The target is a bacterial DUF2007 domain-containing protein.

Target sequence: MEEIVKVAILENEIEAKLLSSLLKEYKIPHFIGTYHDAAYDGIFQTQKGWGFVEAPTYYKSQILDILSDIRKGSN

Starting binder sequence: SVRKLQRLAKKLEQIVEKYFAHSEYKENNMKIVNYAPYKIRRYARTPRGRAMILKLIKIVANIIIEFLIRLAAEGKGEGVEEAIAMAEEIINN

All structures and outcomes here are computed predictions, and none has been tested by experiment.

Q: The first candidate is N28D+A36S+R50M. In the starting binder, our initial reference, N28 on helix 2 rests against target I14, while A36 and R50 make no lasting contact. Would this candidate bind more weakly or more strongly?

A: Much more weakly, the prediction says, and it finds no reliable placement on the target. A negative charge beside the nonpolar I14 may be unfavorable, but the three mutations cannot be judged separately.

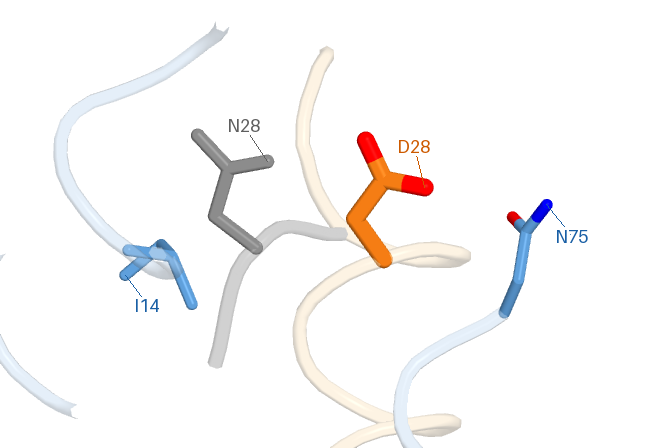
N28D, overlaid on the earlier design's pose near target I14 and N75, with the old side chain gray, the new one orange and target residues blue. Throughout, dashed lines are the polar contacts of just the one model drawn; the text counts only contacts that most of the models share.

Q: Binder K55, on helix 3, forms a salt bridge with target E25. Does K55N make this a weaker binder?

A: Yes, it is predicted to be far weaker. Asparagine still hydrogen-bonds to E25, but a short, neutral amide probably cannot replace the attraction between opposite charges.

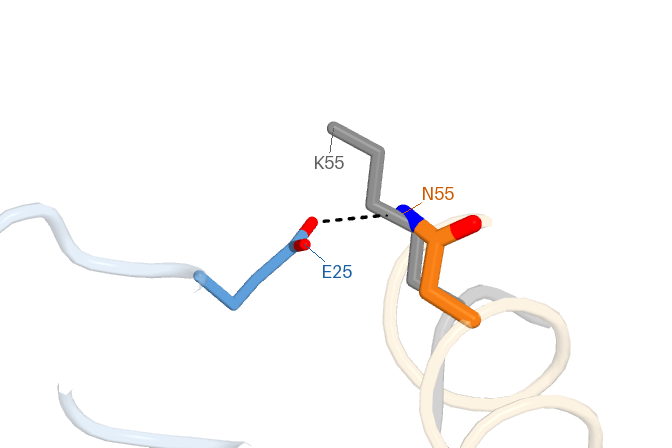
K55N beside target E25.

Q: Binder Y38, on helix 2, hydrogen-bonds to target D69 and lies against D69, K72 and G73. In short, what is the expected effect of Y38H?

A: It is expected to diminish binding greatly. No dependable bound arrangement emerges. The smaller histidine may be unable to reach D69 while covering the neighboring surface.

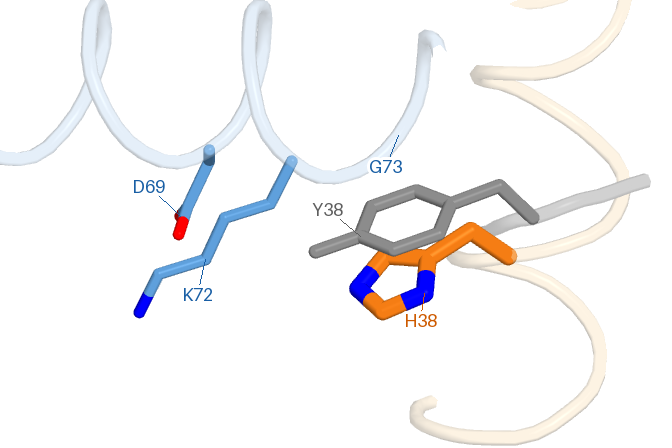
Y38H with target D69, K72 and G73.

Q: Binder R70, on helix 3, forms a salt bridge with target E13 but sits near the target's positive K17. Is R70K affinity-enhancing, affinity-reducing or neutral?

A: Strongly affinity-reducing, as modelled. Lysine keeps the bridge and no longer sits close to K17, so the contacts do not explain the loss.

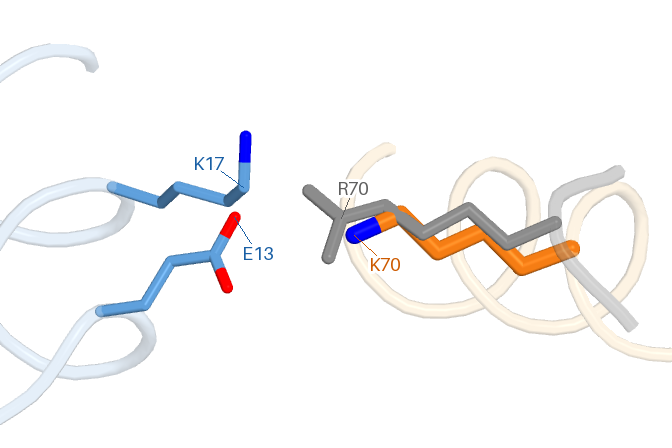
R70K with target E13 and K17.

Q: Binder P37 lies within helix 2 and has no stable contact with the target. Would P37K bind more weakly than the reference, or more strongly?

A: Much more strongly, by prediction, and it becomes the reference. K37 does not engage the target either, but its helix does so differently: binder N28 now meets target N12, N34 meets target S74, and K31 gains a backbone hydrogen bond to S74, while Y38 leaves target K72. Proline lacks the backbone NH that a regular helix needs, so replacing it plausibly lets helix 2 settle better against the target.

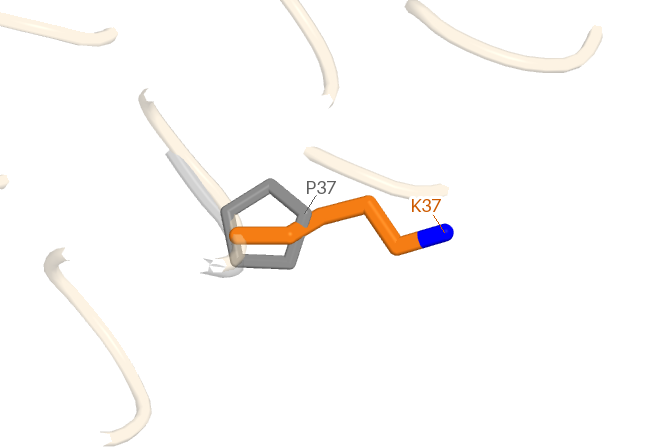
P37K, with no target residue near enough to show.

Q: Binder L12, Y43 and R50, on helices 1, 2 and 3, have no lasting hold on the target. Does L12A+Y43S+R50M weaken binding?

A: No, predicted binding is about the same, and the reference stays. The new side chains also remain out of contact. Binder M52 picks up target Y26, to no evident benefit.

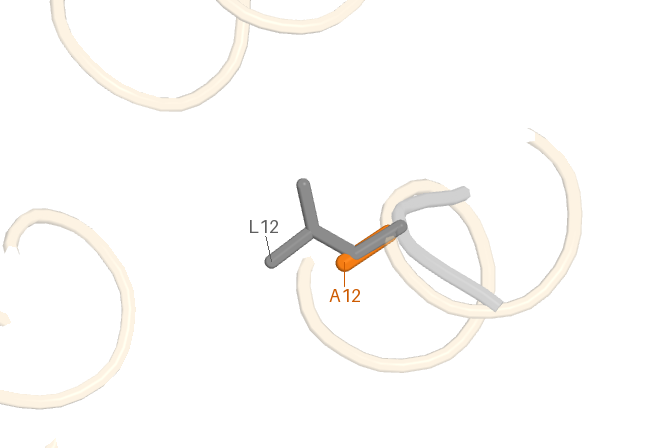
L12A, with no target residue within drawing distance.

Q: Binder K55 pairs its positive charge with target E25. What effect is expected from K55Y?

A: A large drop in binding is expected. Tyrosine lies against E25 and hydrogen-bonds to it. Both asparagine and tyrosine keep a hydrogen bond here and fare badly, which suggests that the charge is what matters.

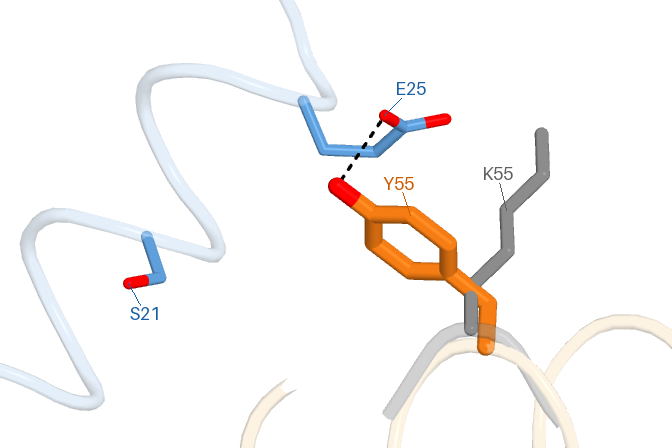
K55Y with target S21 and E25.

Q: In the reference, binder N29 touches target I14, I59 touches target S21, and R70 bridges to target E13. How would you classify N29Y+I59V+R70L: enhancing, reducing or neutral?

A: It is computed to reduce affinity. Y29 and V59 keep the same partners, but L70 loses hold of the target. Binder Y38, E66 and F67 also lose packing against target D69, K17 and E13, respectively. The looser fit may explain the result, though no single mutation can be blamed.

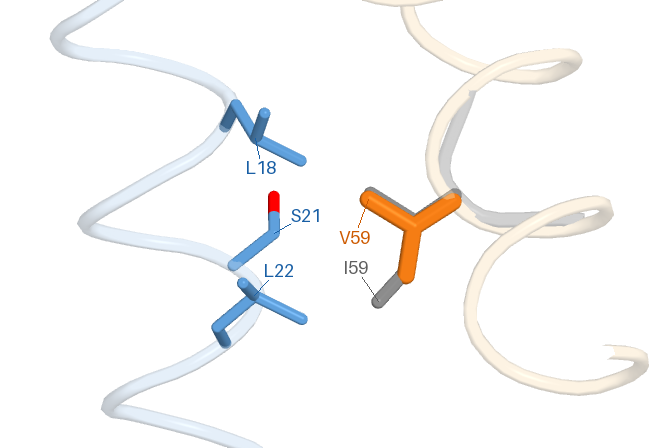
I59V with target L18, S21 and L22.

Q: Binder N28 rests against target N12 and I14. Would N28H bind more weakly or more strongly?

A: Probably neither; the two are predicted to be roughly equal, and N28 stays. Histidine touches the same residues, so this spot seems to have room for a somewhat larger polar side chain.

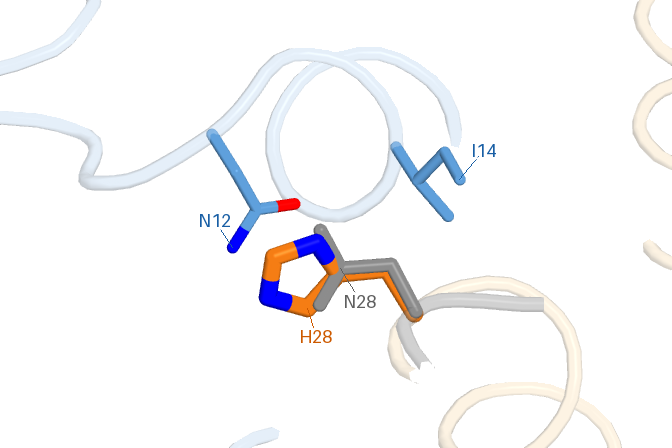
N28H beside target N12 and I14.

Q: Binder N29 touches target I14, F67 spreads across target E13, I14 and K17, and M86 on helix 4 makes no regular contact. Does N29L+F67M+M86Q make a weaker binder?

A: No, a stronger one is predicted, and this candidate becomes the reference, with P37K retained. L29 and M67 both sit against I14, and Q86 stays clear of the target. Binder Y38 and E66 give up packing on target D69 and K17 but keep their polar links to them. Leucine and the flexible methionine may give I14 a better nonpolar surround, although the gain belongs to the three mutations together.

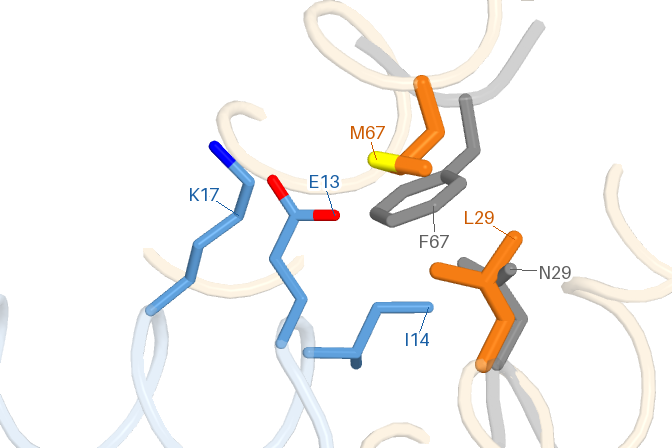
F67M and N29L with target E13, I14 and K17.

Q: Binder A36, on helix 2, has no persistent target partner. Briefly, what should A36V do to binding?

A: It is expected to have little effect, and it is not kept. Valine finds no partner either, and its extra bulk appears to be tolerated.

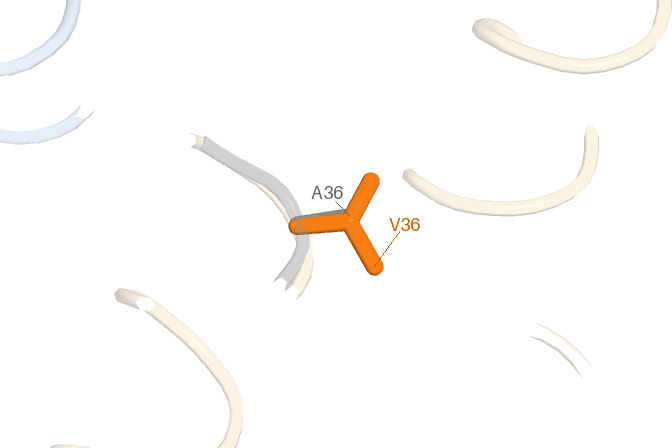
A36V, with no target residue close enough to appear.

Q: Binder Y38 hydrogen-bonds to target D69 and covers target G73. Does Y38T count as affinity-enhancing, affinity-reducing or neutral?

A: Affinity-reducing, in the prediction. T38 no longer holds the target. Binder Y35 loses its hydrogen bond to D69 and its contact with G73, and K31 loses its backbone bond to target S74. New contacts from binder N34 to G73 and from Y35 to target L22 do not compensate. As with histidine, a shorter side chain seems unable to anchor this part of helix 2.

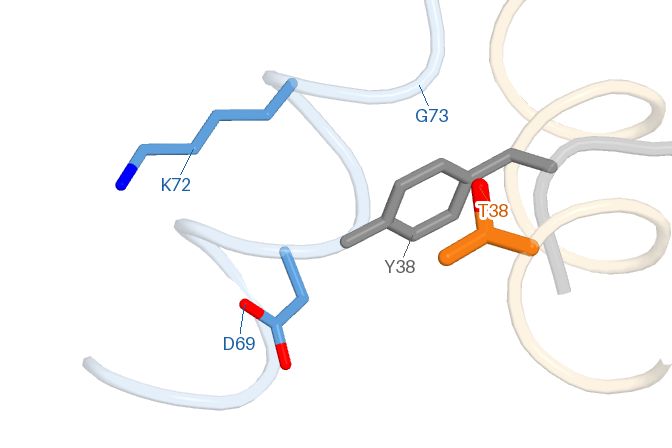
Y38T with target D69, K72 and G73.

Q: Binder E24 lies in a loop with no stable target contact, M67 touches target I14, and R70 pairs with target E13. Would E24K+M67F+R70K bind more weakly or more strongly?

A: Probably neither; computed binding is about equal, so the reference stands. K24 remains unengaged, F67 spans target E13, I14 and K17, K70 keeps the salt bridge, and binder E66 regains packing on K17. R70K alone was very costly in the starting design, so either its effect depends on its surroundings or the other mutations offset it.

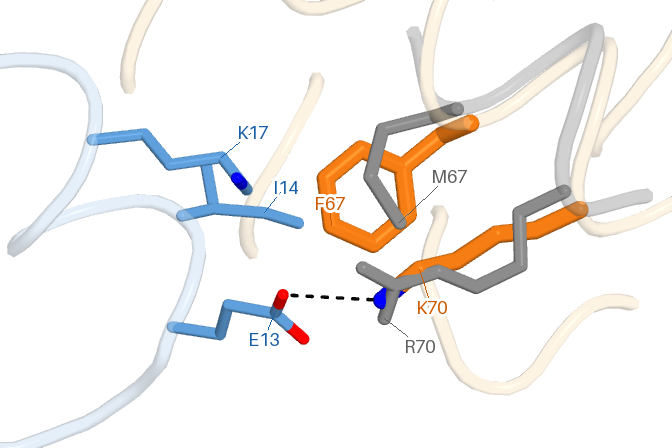
M67F and R70K with target E13, I14 and K17.

Q: Binder R70 is attracted to target E13 and lies near the like charge of target K17. Does R70H weaken binding?

A: No, modelled binding is essentially unchanged, and R70 stays. Histidine makes no lasting contact. Losing an attraction and a repulsion together might balance out, but that would not account for the earlier R70K result, so this position remains partly unexplained.

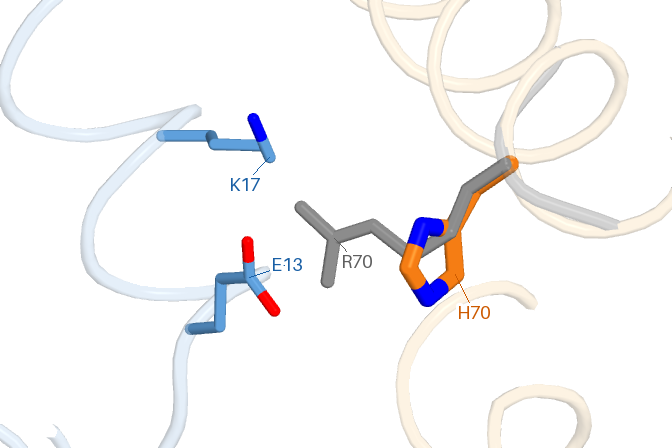
R70H with target E13 and K17.

Q: Binder Y35 lies against target L18, D69, I70 and G73, and Y38 against G73, with both hydrogen-bonding to D69. Binder I63 meets target K17 and L18. What is the expected effect of Y35L+Y38N+I63S?

A: Binding is expected to fall sharply, and the candidate cannot be placed on the target with confidence. Removing two aromatic rings and making a nonpolar position polar probably strips away much of the central packing, though each mutation's share is unknown.

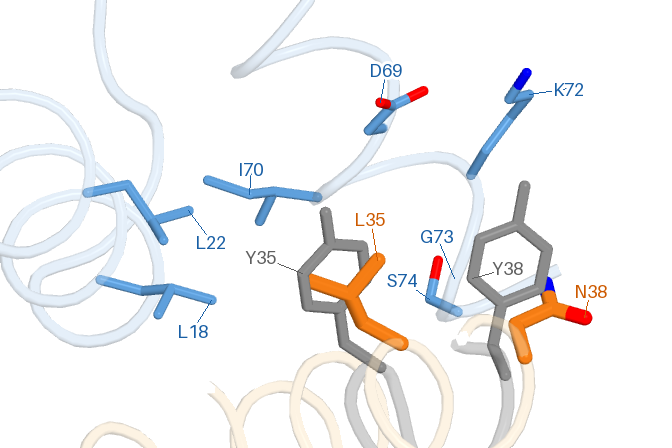
Y35L and Y38N with target L18, L22, D69, I70, K72, G73 and S74.

Q: Binder N28 hydrogen-bonds to target N12 and touches I14, Y38 engages target D69 and G73, and E66 forms a salt bridge with target K17. Would you class N28K+Y38H+E66Q as enhancing, reducing or neutral?

A: It greatly reduces predicted affinity. K28 touches N12 and I14 without the hydrogen bond, H38 only grazes target G73 and S74, and Q66 lies against K17 with a hydrogen bond in place of the bridge. Binder K31 shifts from target S74 to R71, and Y35 gains target L22 but loses its bond to D69. Several polar links weaken together, and Y38H is a plausible contributor given its earlier result alone.

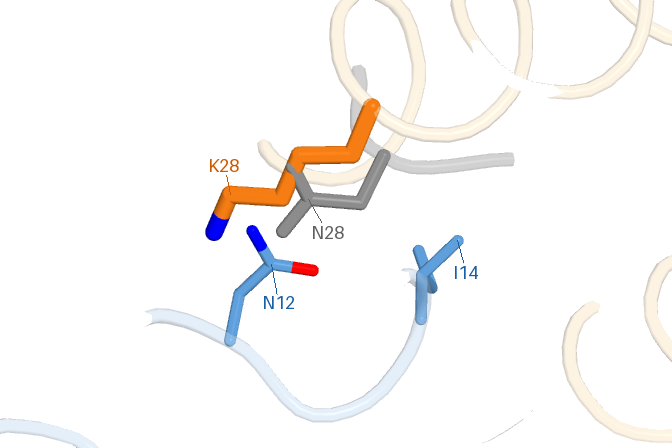
N28K beside target N12 and I14.

Q: Binder K31 holds target S74 through packing and a backbone hydrogen bond. On helix 3, I59 meets target S21, and I63 meets target K17 and L18. Would K31L+I59L+I63V bind more weakly or more strongly?

A: Far more weakly, as computed. L31 merely brushes the target from I70 to G73. Both binder Y35 and Y38 lose their hydrogen bonds to target D69, and Y38 leaves G73. Helix 3 keeps its partners and adds packing, with L59 on target L22, V60 on L18 and K55 on E25. The added contact there apparently cannot make up for the loosened helix 2.

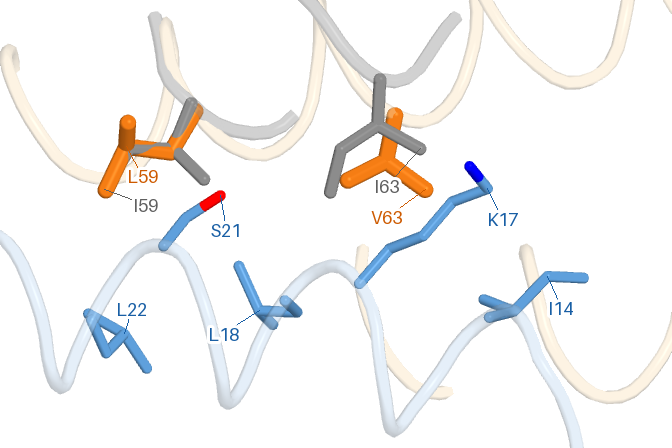
I63V and I59L with target I14, K17, L18, S21 and L22.

Q: Binder K31 bonds to target S74, K39 forms a salt bridge with target D69, and M67 rests on target I14. Does K31D+K39N+M67Q make a weaker binder?

A: Yes, a much weaker one is predicted. D31 still touches S74 but lacks the backbone bond, Q67 stays on I14, and N39 loses contact. Binder Y35 trades target G73 for L22, and neither Y35 nor Y38 hydrogen-bonds to D69 any longer. Depriving that carboxylate of its partners is a likely cause, and a polar amide beside I14 may add to the cost.

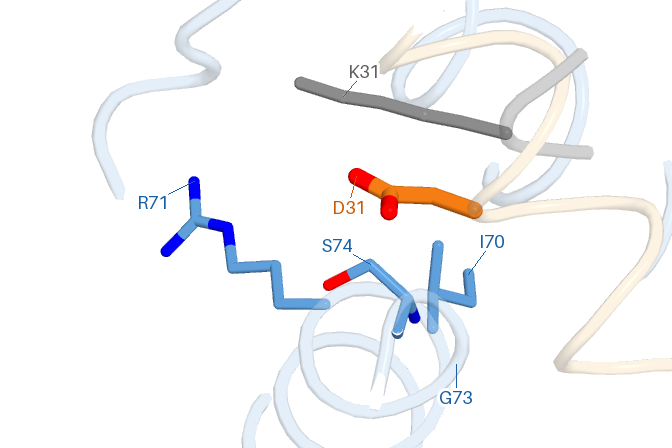
K31D with target I70, R71, G73 and S74.

Q: Binder E17, on helix 1, makes no sustained contact with the target. What is the expected effect of E17K?

A: No appreciable effect is expected, and the reference is retained. The lysine also stays out of contact, probably too far away for the charge reversal to matter.

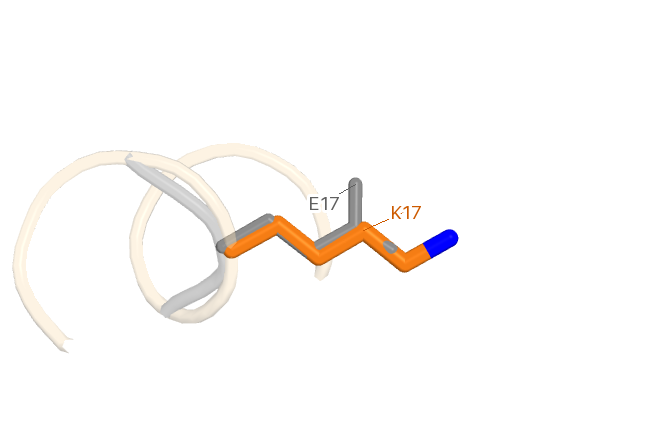
Binder mutation E17K, with no target residue near enough to draw.

The best design overall carries N29L+P37K+F67M+M86Q. It is predicted to bind far better than the starting design, and its interface is modelled with confidence.

Final binder sequence: SVRKLQRLAKKLEQIVEKYFAHSEYKENLMKIVNYAKYKIRRYARTPRGRAMILKLIKIVANIIIEMLIRLAAEGKGEGVEEAIAQAEEIINN

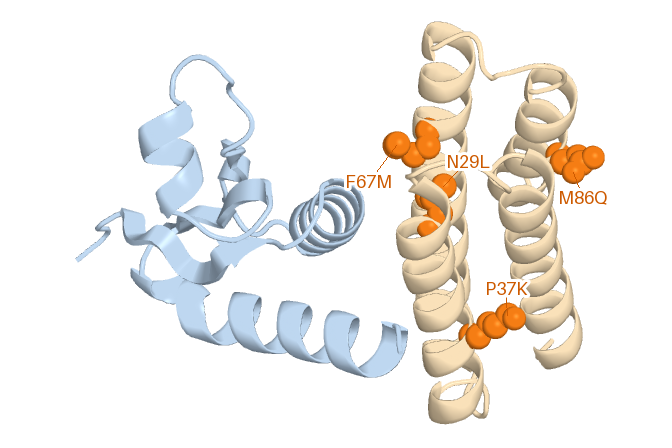
The whole final complex, with the target pale blue, the binder pale orange and side chains that differ from the start as orange spheres.

For this target, the predictions favor a binder that engages through helices 2 and 3, with no proline interrupting helix 2 at position 37. On that helix, they favor tyrosines at 35 and 38 and a lysine at 39, which surround target D69 with polar partners while the rings cover G73 and, for Y35, L18 and I70. Binder N28 and K31 add hydrogen bonds to target N12 and S74. Target I14 and L18 appear to suit nonpolar side chains, supplied by binder L29, I32, I63 and M67, with I59 nearby on target S21. Along helix 3, the predictions favor a positive residue at 55 facing target E25 and, less certainly, a negative one at 66 facing target K17. Binder R70 pairs with target E13, though histidine does about as well in the final background.

The changes most clearly disfavored are neutralizing position 55 and shortening position 38. Combinations that break the hydrogen bonds to target D69 also fare poorly, even when they add contacts elsewhere. Apart from replacing the proline, candidates confined to positions outside the interface leave predicted binding about where it was.